The target is a HotDog ACOT-type domain-containing protein from unclassified Spirochaetota.

Target sequence: MSEEFGLTDRFVVMPREANHYGNVHGGEIMHAADNLAYLIASRYSRKNVVTAKVNELNFRAPVRIGDMVELDGRISRVGRSSMDITICIRAEKLKTGEVFEVADACFTMVAVDENGKPVPIKEK

Starting antibody Fv, numbered sequentially along each chain: VH: EVQLVQSGAEVKKPGSSVKVSCKASGYTILYSAMHWVRQAPGQSLEWIGYINTATGRTDYNQKFKNRATLTVDNPTNTAYMELSSLRSEDTAFYYCVNESEEGEYWGQGTLVTVSS VL: DIQLTQSPSTLSASVGDRVTITCRASESINENEPVDYTWFQQKPGKAPKLLMYATDYLQSGVPSRFSGSGSGTEFTLTISSLQPDDFATYYCQQDRILPYSFGQGTKVEVK

Every structure and every effect on binding described here is computed, not measured in an experiment.

## Step 1: Heavy 32 and 55, light 38

Heavy p.Ser32Lys (CDR-H1), heavy p.Thr55Val (CDR-H2) and light p.Thr38Ser (CDR-L1) together rank far worse than the starting design. The original residues only graze the target, heavy Ser32 doing so at Ser76 and Arg77. A lysine beside that arginine could be repelled, but the variant has no reliable pose to confirm this.

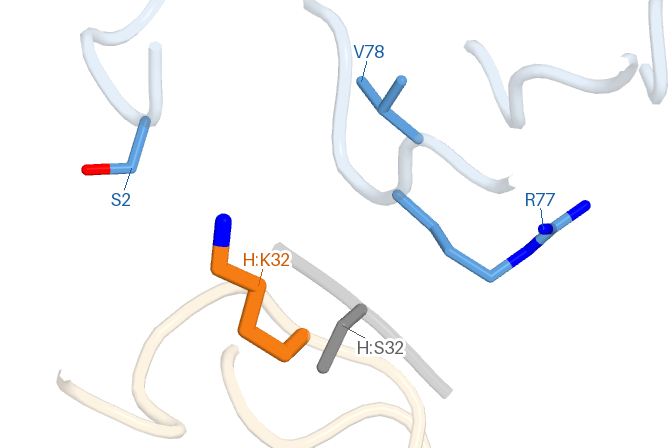
Heavy p.Ser32Lys overlaid on the earlier pose, with the old side chain gray, the new one orange and target Ser2, Arg77 and Val78 blue. Each close-up shows one of several predicted models, with close polar atoms joined by dashes; a bond that most other predictions lack is treated as absent in the text.

## Step 2: Light 53, 56 and 98

With light p.Tyr53Arg, p.Asp56Asn and p.Leu98Phe, predicted binding is greatly reduced. Light framework Tyr53 lies against target Arg80 and Pro120, while Asp56 in CDR-L2 forms a salt bridge with target Lys117. The new contacts are uncertain, but adding a positive charge and removing a negative one probably suits this basic patch poorly.

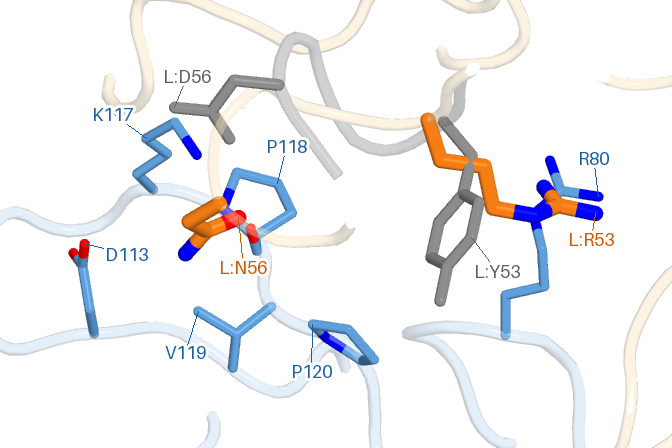
Light p.Tyr53Arg and p.Asp56Asn overlaid on the earlier pose near target Arg80, Lys117 and Pro120.

## Step 3: Heavy 57, light 35 and 36

Heavy p.Arg57Tyr with light p.Val35Phe and p.Asp36Thr scores far below the start. Arg57 in CDR-H2 rests on target Asn55 and makes a salt bridge to Glu56, which tyrosine cannot reproduce. The two CDR-L1 residues start with only marginal contacts, although without a dependable model neither can be cleared of blame.

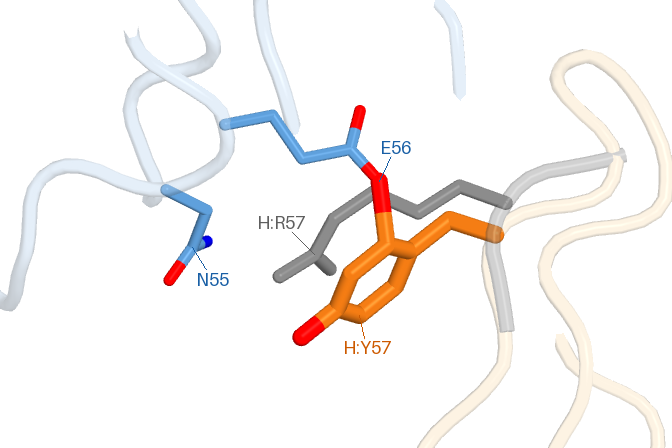
Heavy p.Arg57Tyr with target Asn55 and Glu56.

## Step 4: Heavy 32, light 53 and 55

Combining heavy p.Ser32His with light p.Tyr53Asp and p.Thr55Phe is predicted to be very damaging, and the complex cannot be placed confidently. Aspartate might complement target Arg80, but it lacks the ring that covers Arg80 and Pro120. The other replacements add bulk where small residues just reach the target, so crowding is also possible.

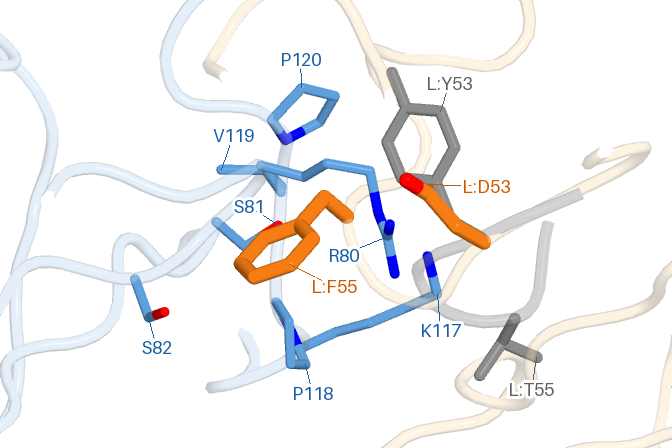
Light p.Thr55Phe and p.Tyr53Asp superimposed on the earlier pose beside target Arg80, Lys117 and Pro120.

## Step 5: Heavy 31, light 36 and 38

Heavy p.Tyr31Gly with light p.Asp36Gly and p.Thr38Gln ranks worse than the start. In CDR-H1, glycine keeps the backbone hydrogen bond to target Val78 but gives up tyrosine's packing on Ser76. Both light positions lose their faint contact with target Arg80, and heavy Glu101 stops packing against target Tyr44. New links from heavy Asn52 to target Asp84 and heavy Asp59 to target Lys53 apparently do not compensate.

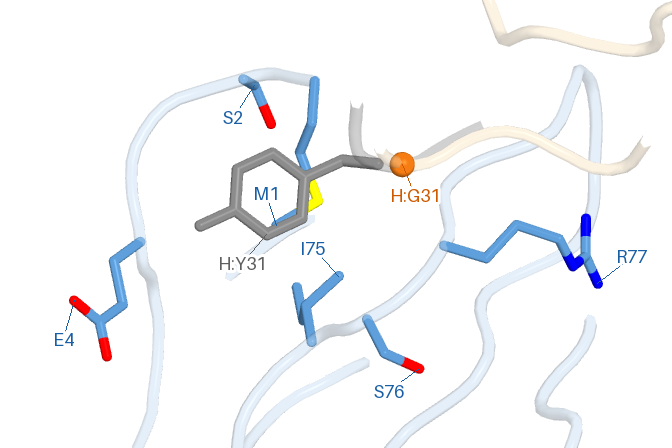
Heavy p.Tyr31Gly with target Ile75, Ser76 and Arg77.

## Step 6: Heavy 32, light 54 and 57

Predicted binding is sharply reduced by heavy p.Ser32Thr with light p.Ala54His and p.Tyr57Phe. In CDR-L2, Ala54 makes a backbone hydrogen bond with target Lys117, and Tyr57 covers target Val119 and Pro120. Both interactions could in principle survive, and with no trustworthy pose the loss remains unexplained.

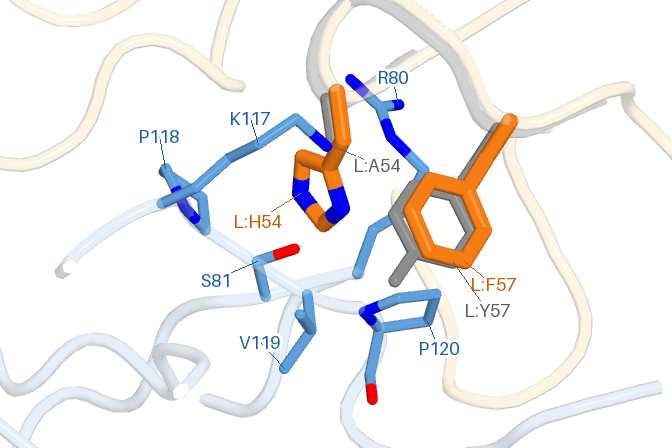
Light p.Ala54His and p.Tyr57Phe overlaid on the earlier pose near target Lys117, Val119 and Pro120.

## Step 7: Heavy 57, 99 and 100

The heavy replacements p.Arg57Ser, p.Glu99Asp and p.Ser100Asn score far below the start. The two original CDR-H3 residues only skim target Val78 to Arg80. Losing the salt bridge from heavy Arg57 to target Glu56 is a plausible cause, as in step 3, though the new geometry is unresolved.

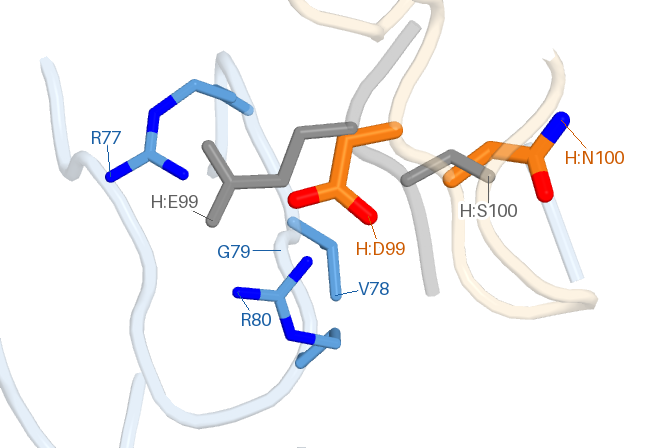
Heavy p.Glu99Asp and p.Ser100Asn placed on the earlier pose alongside target Arg77 to Arg80.

## Step 8: Light 34, 53 and 56

Light p.Pro34Met, p.Tyr53Arg and p.Asp56Asn rank far worse and yield no convincing complex. Pro34 in CDR-L1 sits on a hydrophobic patch of target Val50, Val110 and Pro118. This says little about methionine there, because the suspect charge changes from step 2 come with it.

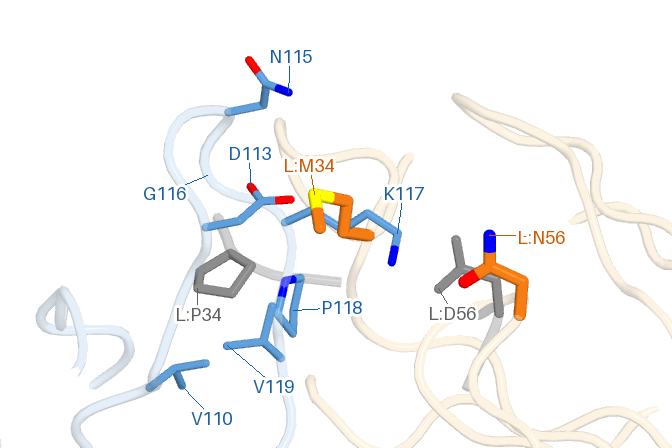
Light p.Pro34Met and p.Asp56Asn overlaid on the earlier pose near target Val110, Lys117 and Pro118.

## Step 9: Heavy 32, 52 and 101

Together, heavy p.Ser32Asn, p.Asn52Phe and p.Glu101Lys are predicted to be severely damaging. Asn52 in CDR-H2 hydrogen-bonds to target Ser76, which a phenyl ring cannot do in the same way. Glu101 in CDR-H3 hydrogen-bonds to target Tyr44 and the Val78 backbone and lies against Lys122. Reversing its charge may bring repulsion, but the pose is too uncertain to tell.

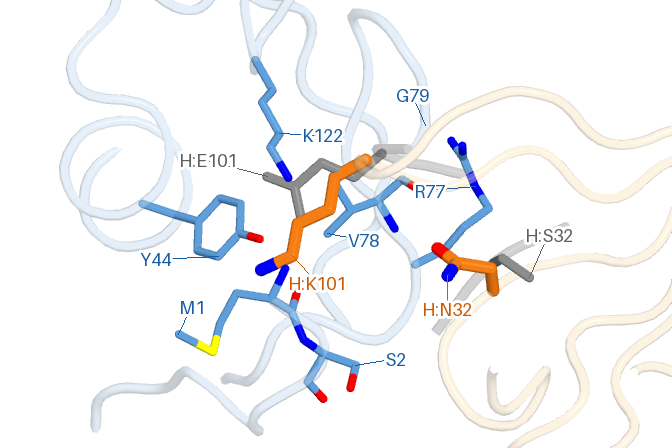
Heavy p.Glu101Lys and p.Ser32Asn superimposed on the earlier pose with target Tyr44, Val78 and Lys122.

## Step 10: Heavy 31, 54 and 99, light 53

Heavy p.Tyr31Phe, p.Ala54Lys and p.Glu99Asp plus light p.Tyr53Arg score far below the start. Heavy Ala54 in CDR-H2 fits against target Ser76, where a long, charged lysine may be awkward, and arginine again replaces the ring beside target Arg80. No reliable structure distinguishes these possibilities.

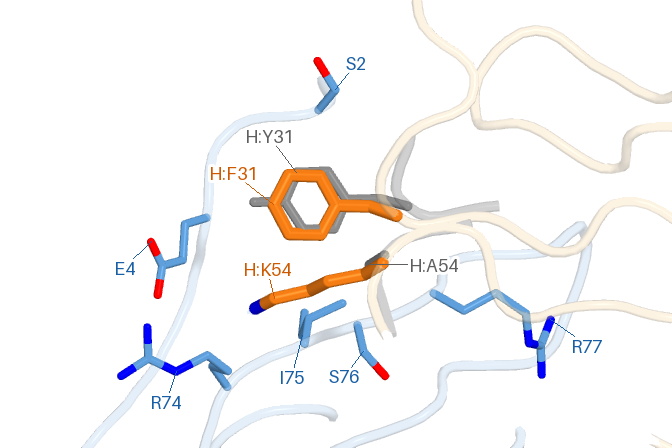
Heavy p.Tyr31Phe and p.Ala54Lys overlaid on the earlier pose near target Arg74, Ser76 and Arg77.

## Step 11: Light 34, 35, 53 and 56

Light p.Pro34Leu, p.Val35Met, p.Tyr53Glu and p.Asp56Glu leave predicted binding greatly reduced, so the start remains the best design so far. The first two enlarge side chains near target Pro118, and the last lengthens the partner of target Lys117. The new contacts cannot be assigned, but light Tyr53 has now given way to both charges in poor variants, suggesting that its ring matters.

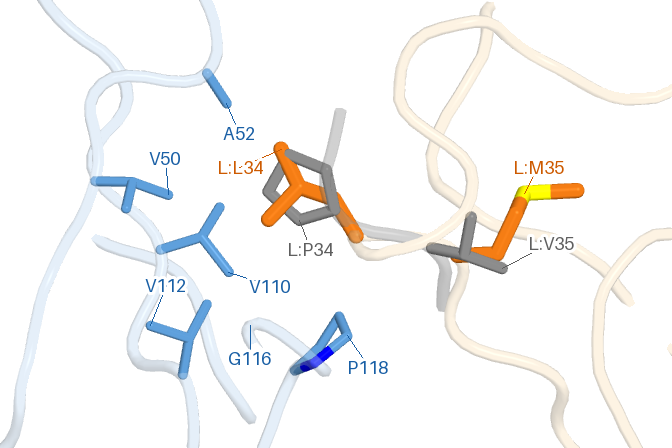
Light p.Pro34Leu and p.Val35Met with target Val50, Val110 and Pro118.

## Step 12: Heavy 100 and 104, light 98

Heavy p.Ser100Thr and p.Glu104Asp with light p.Leu98Ile rank better, and all three are carried forward. Their own contacts hardly change. In CDR-H3, Thr100 still skims target Val78 to Arg80 and Asp104 keeps the Arg80 salt bridge, while Ile98 in CDR-L3 still brushes target Lys53.

The differences appear nearby: heavy Glu99 now leans on target Arg80 and heavy Glu102 on target Lys122, while heavy Glu101 loses its packing against target Tyr44. These conservative replacements may let CDR-H3 settle more favorably, though none can be credited alone.

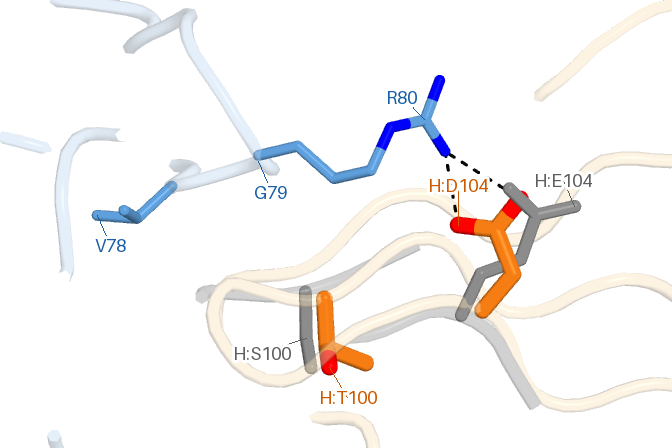
Heavy p.Ser100Thr and p.Glu104Asp with target Val78, Gly79 and Arg80.

## Step 13: Heavy 31, 100 and 101

Heavy p.Tyr31Met, p.Thr100Leu and p.Glu101Trp score below the best design so far. Methionine keeps the contacts with target Ser76 and Val78, exchanging Met1 for Glu3 and Ile75, and leucine stays peripheral. Tryptophan still meets target Lys122 but loses the Tyr44 hydrogen bond and Val78 packing. Heavy Glu102 also loses its packing and salt bridge with target Lys122, so this loop tip seems to need its polar interactions more than extra bulk.

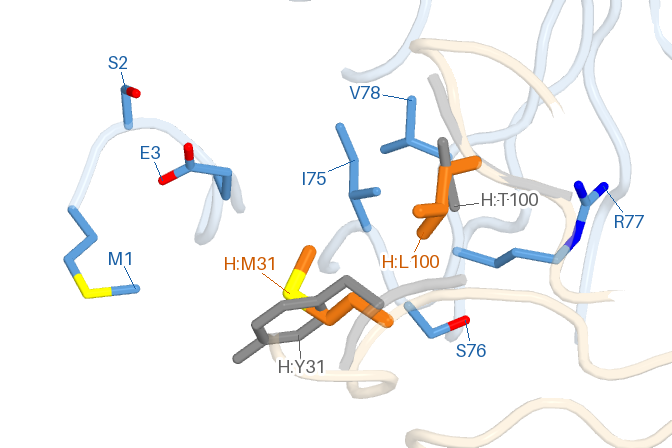
Heavy p.Tyr31Met and p.Thr100Leu with target Glu3, Ile75, Ser76 and Val78.

## Step 14: Heavy 54 and 99, light 36

Predicted binding is reduced with heavy p.Ala54Tyr and p.Glu99Asp plus light p.Asp36Glu, so the step 12 design stays. Tyrosine adds contact with target Arg74, and heavy Asp99 forms a salt bridge to target Arg80 where glutamate packed on Gly79 and Arg80. However, Arg80 loses the salt bridges it has in the current design with heavy Asp104 and light Asp36, whose replacement hydrogen-bonds to target Ser81 instead. The acids may be competing for the same arginine.

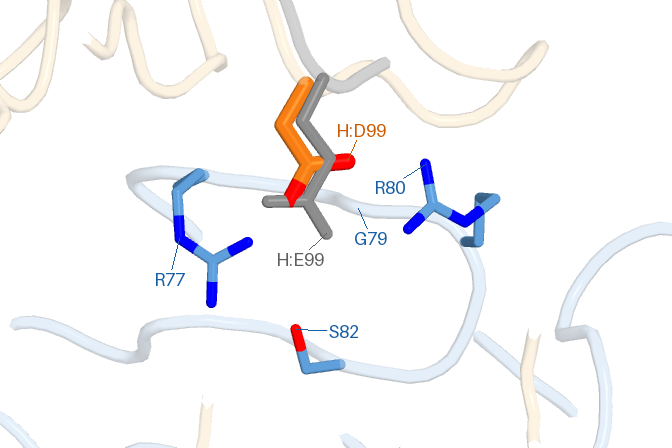
Heavy p.Glu99Asp with target Arg77, Gly79 and Arg80.

## Step 15: Heavy 52 and 57, light 53

Heavy p.Asn52Asp and p.Arg57Lys with light p.Tyr53Arg rank far worse than the best design so far. Heavy Asn52 currently hydrogen-bonds to target Ser76 and Asp84, so aspartate would put like charges together. Lysine could still pair with target Glu56, but the light arginine again risks repulsion from target Arg80. These are inferences, as no credible pose emerges.

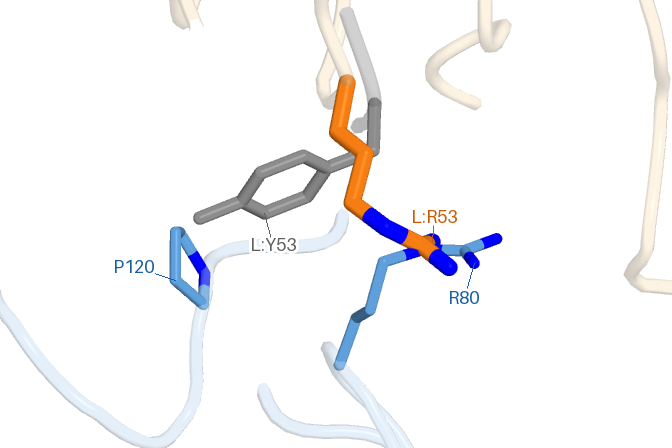
Light p.Tyr53Arg overlaid on the earlier pose beside target Arg80 and Pro120.

## Step 16: Heavy 104, light 54, 96 and 100

Heavy p.Asp104Ser with light p.Ala54Leu, p.Arg96Trp and p.Tyr100Glu is predicted to be advantageous and becomes the best design so far. Where alanine offered a backbone hydrogen bond, Leu54 in CDR-L2 packs against target Ser81, Val119 and Pro120. Trp96 in CDR-L3 keeps contact with target Ala52, adds Lys53 and trades the Ala52 hydrogen bond for a backbone one with Lys53. Light position 100 makes no stable contact before or after.

Heavy Tyr31 and Glu101 also gain packing on target Glu3 and Met1, respectively. The added surface contact plausibly outweighs the losses: heavy position 104 gives up its salt bridge to target Arg80, heavy Glu99 loosens from target Gly79 and Arg80, and light Pro34 from target Val50.

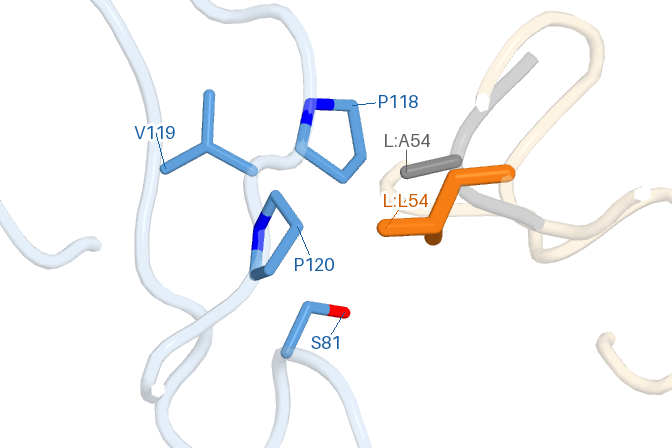
Light p.Ala54Leu with target Ser81, Pro118, Val119 and Pro120.

## Step 17: Light 33, 34 and 36

Predicted binding is improved over step 16 by light p.Glu33Pro, p.Pro34Gly and p.Asp36Glu, and all three are kept. The CDR-L1 proline effectively moves back one position. Whereas Glu33 had no stable contact, Pro33 covers target Val50, Val110, Val112 and Pro118, perhaps helped by the flexibility of the glycine next to it.

Light Glu36 forms a salt bridge with target Lys117, where aspartate only grazed Arg80. The same replacement appears in the poorer step 14 variant, so its value may depend on the surrounding loop. Elsewhere, light Tyr53 gains a hydrogen bond to target Arg80, and light Leu54 and Trp96 close in on target Pro118, the tryptophan leaving Ala52 and Lys53.

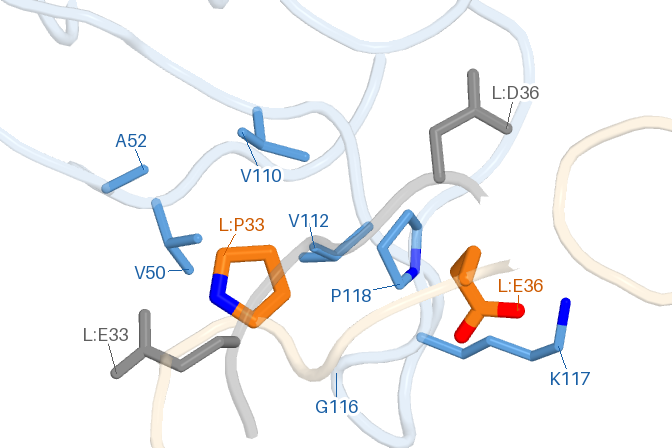
Light p.Glu33Pro and p.Asp36Glu with target Val50, Val110, Val112, Lys117 and Pro118.

## What this target wants

The overall best design combines steps 12, 16 and 17. It ranks far better than the start and has a confidently predicted interface.

Final sequence: VH: EVQLVQSGAEVKKPGSSVKVSCKASGYTILYSAMHWVRQAPGQSLEWIGYINTATGRTDYNQKFKNRATLTVDNPTNTAYMELSSLRSEDTAFYYCVNETEEGSYWGQGTLVTVSS VL: DIQLTQSPSTLSASVGDRVTITCRASESINENPGVEYTWFQQKPGKAPKLLMYLTDYLQSGVPSRFSGSGSGTEFTLTISSLQPDDFATYYCQQDWIIPESFGQGTKVEVK

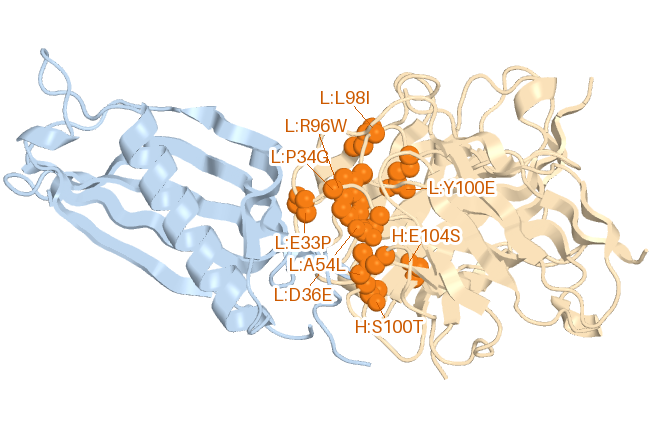
The whole final complex, with the target pale blue, the binder pale orange and side chains that differ from the start as orange spheres.

On the light chain, the predictions favor nonpolar side chains over the target's valine patch and its Pro118 to Pro120 stretch, supplied by Pro33, Leu54, Tyr57 and Trp96. They also favor acids at light 36 and 56 for target Lys117. Target Arg80 is held by the ring of light Tyr53 and by hydrogen bonds from that tyrosine and light Gln59.

On the heavy chain, they favor keeping Tyr31 and the small Ala33 and Ala54 along the target strand from Ser76 to Val78. Heavy Arg57 supplies a positive partner for target Glu56, heavy Glu101 hydrogen-bonds to target Tyr44, and heavy Glu102 pairs with target Lys122.

The predictions disfavor variants with a charged residue at light 53, a larger residue at heavy 32, or the loss of heavy Arg57 or Glu101. Because every step changes several residues at once, these preferences are inferred from combinations, and no single replacement is tested alone.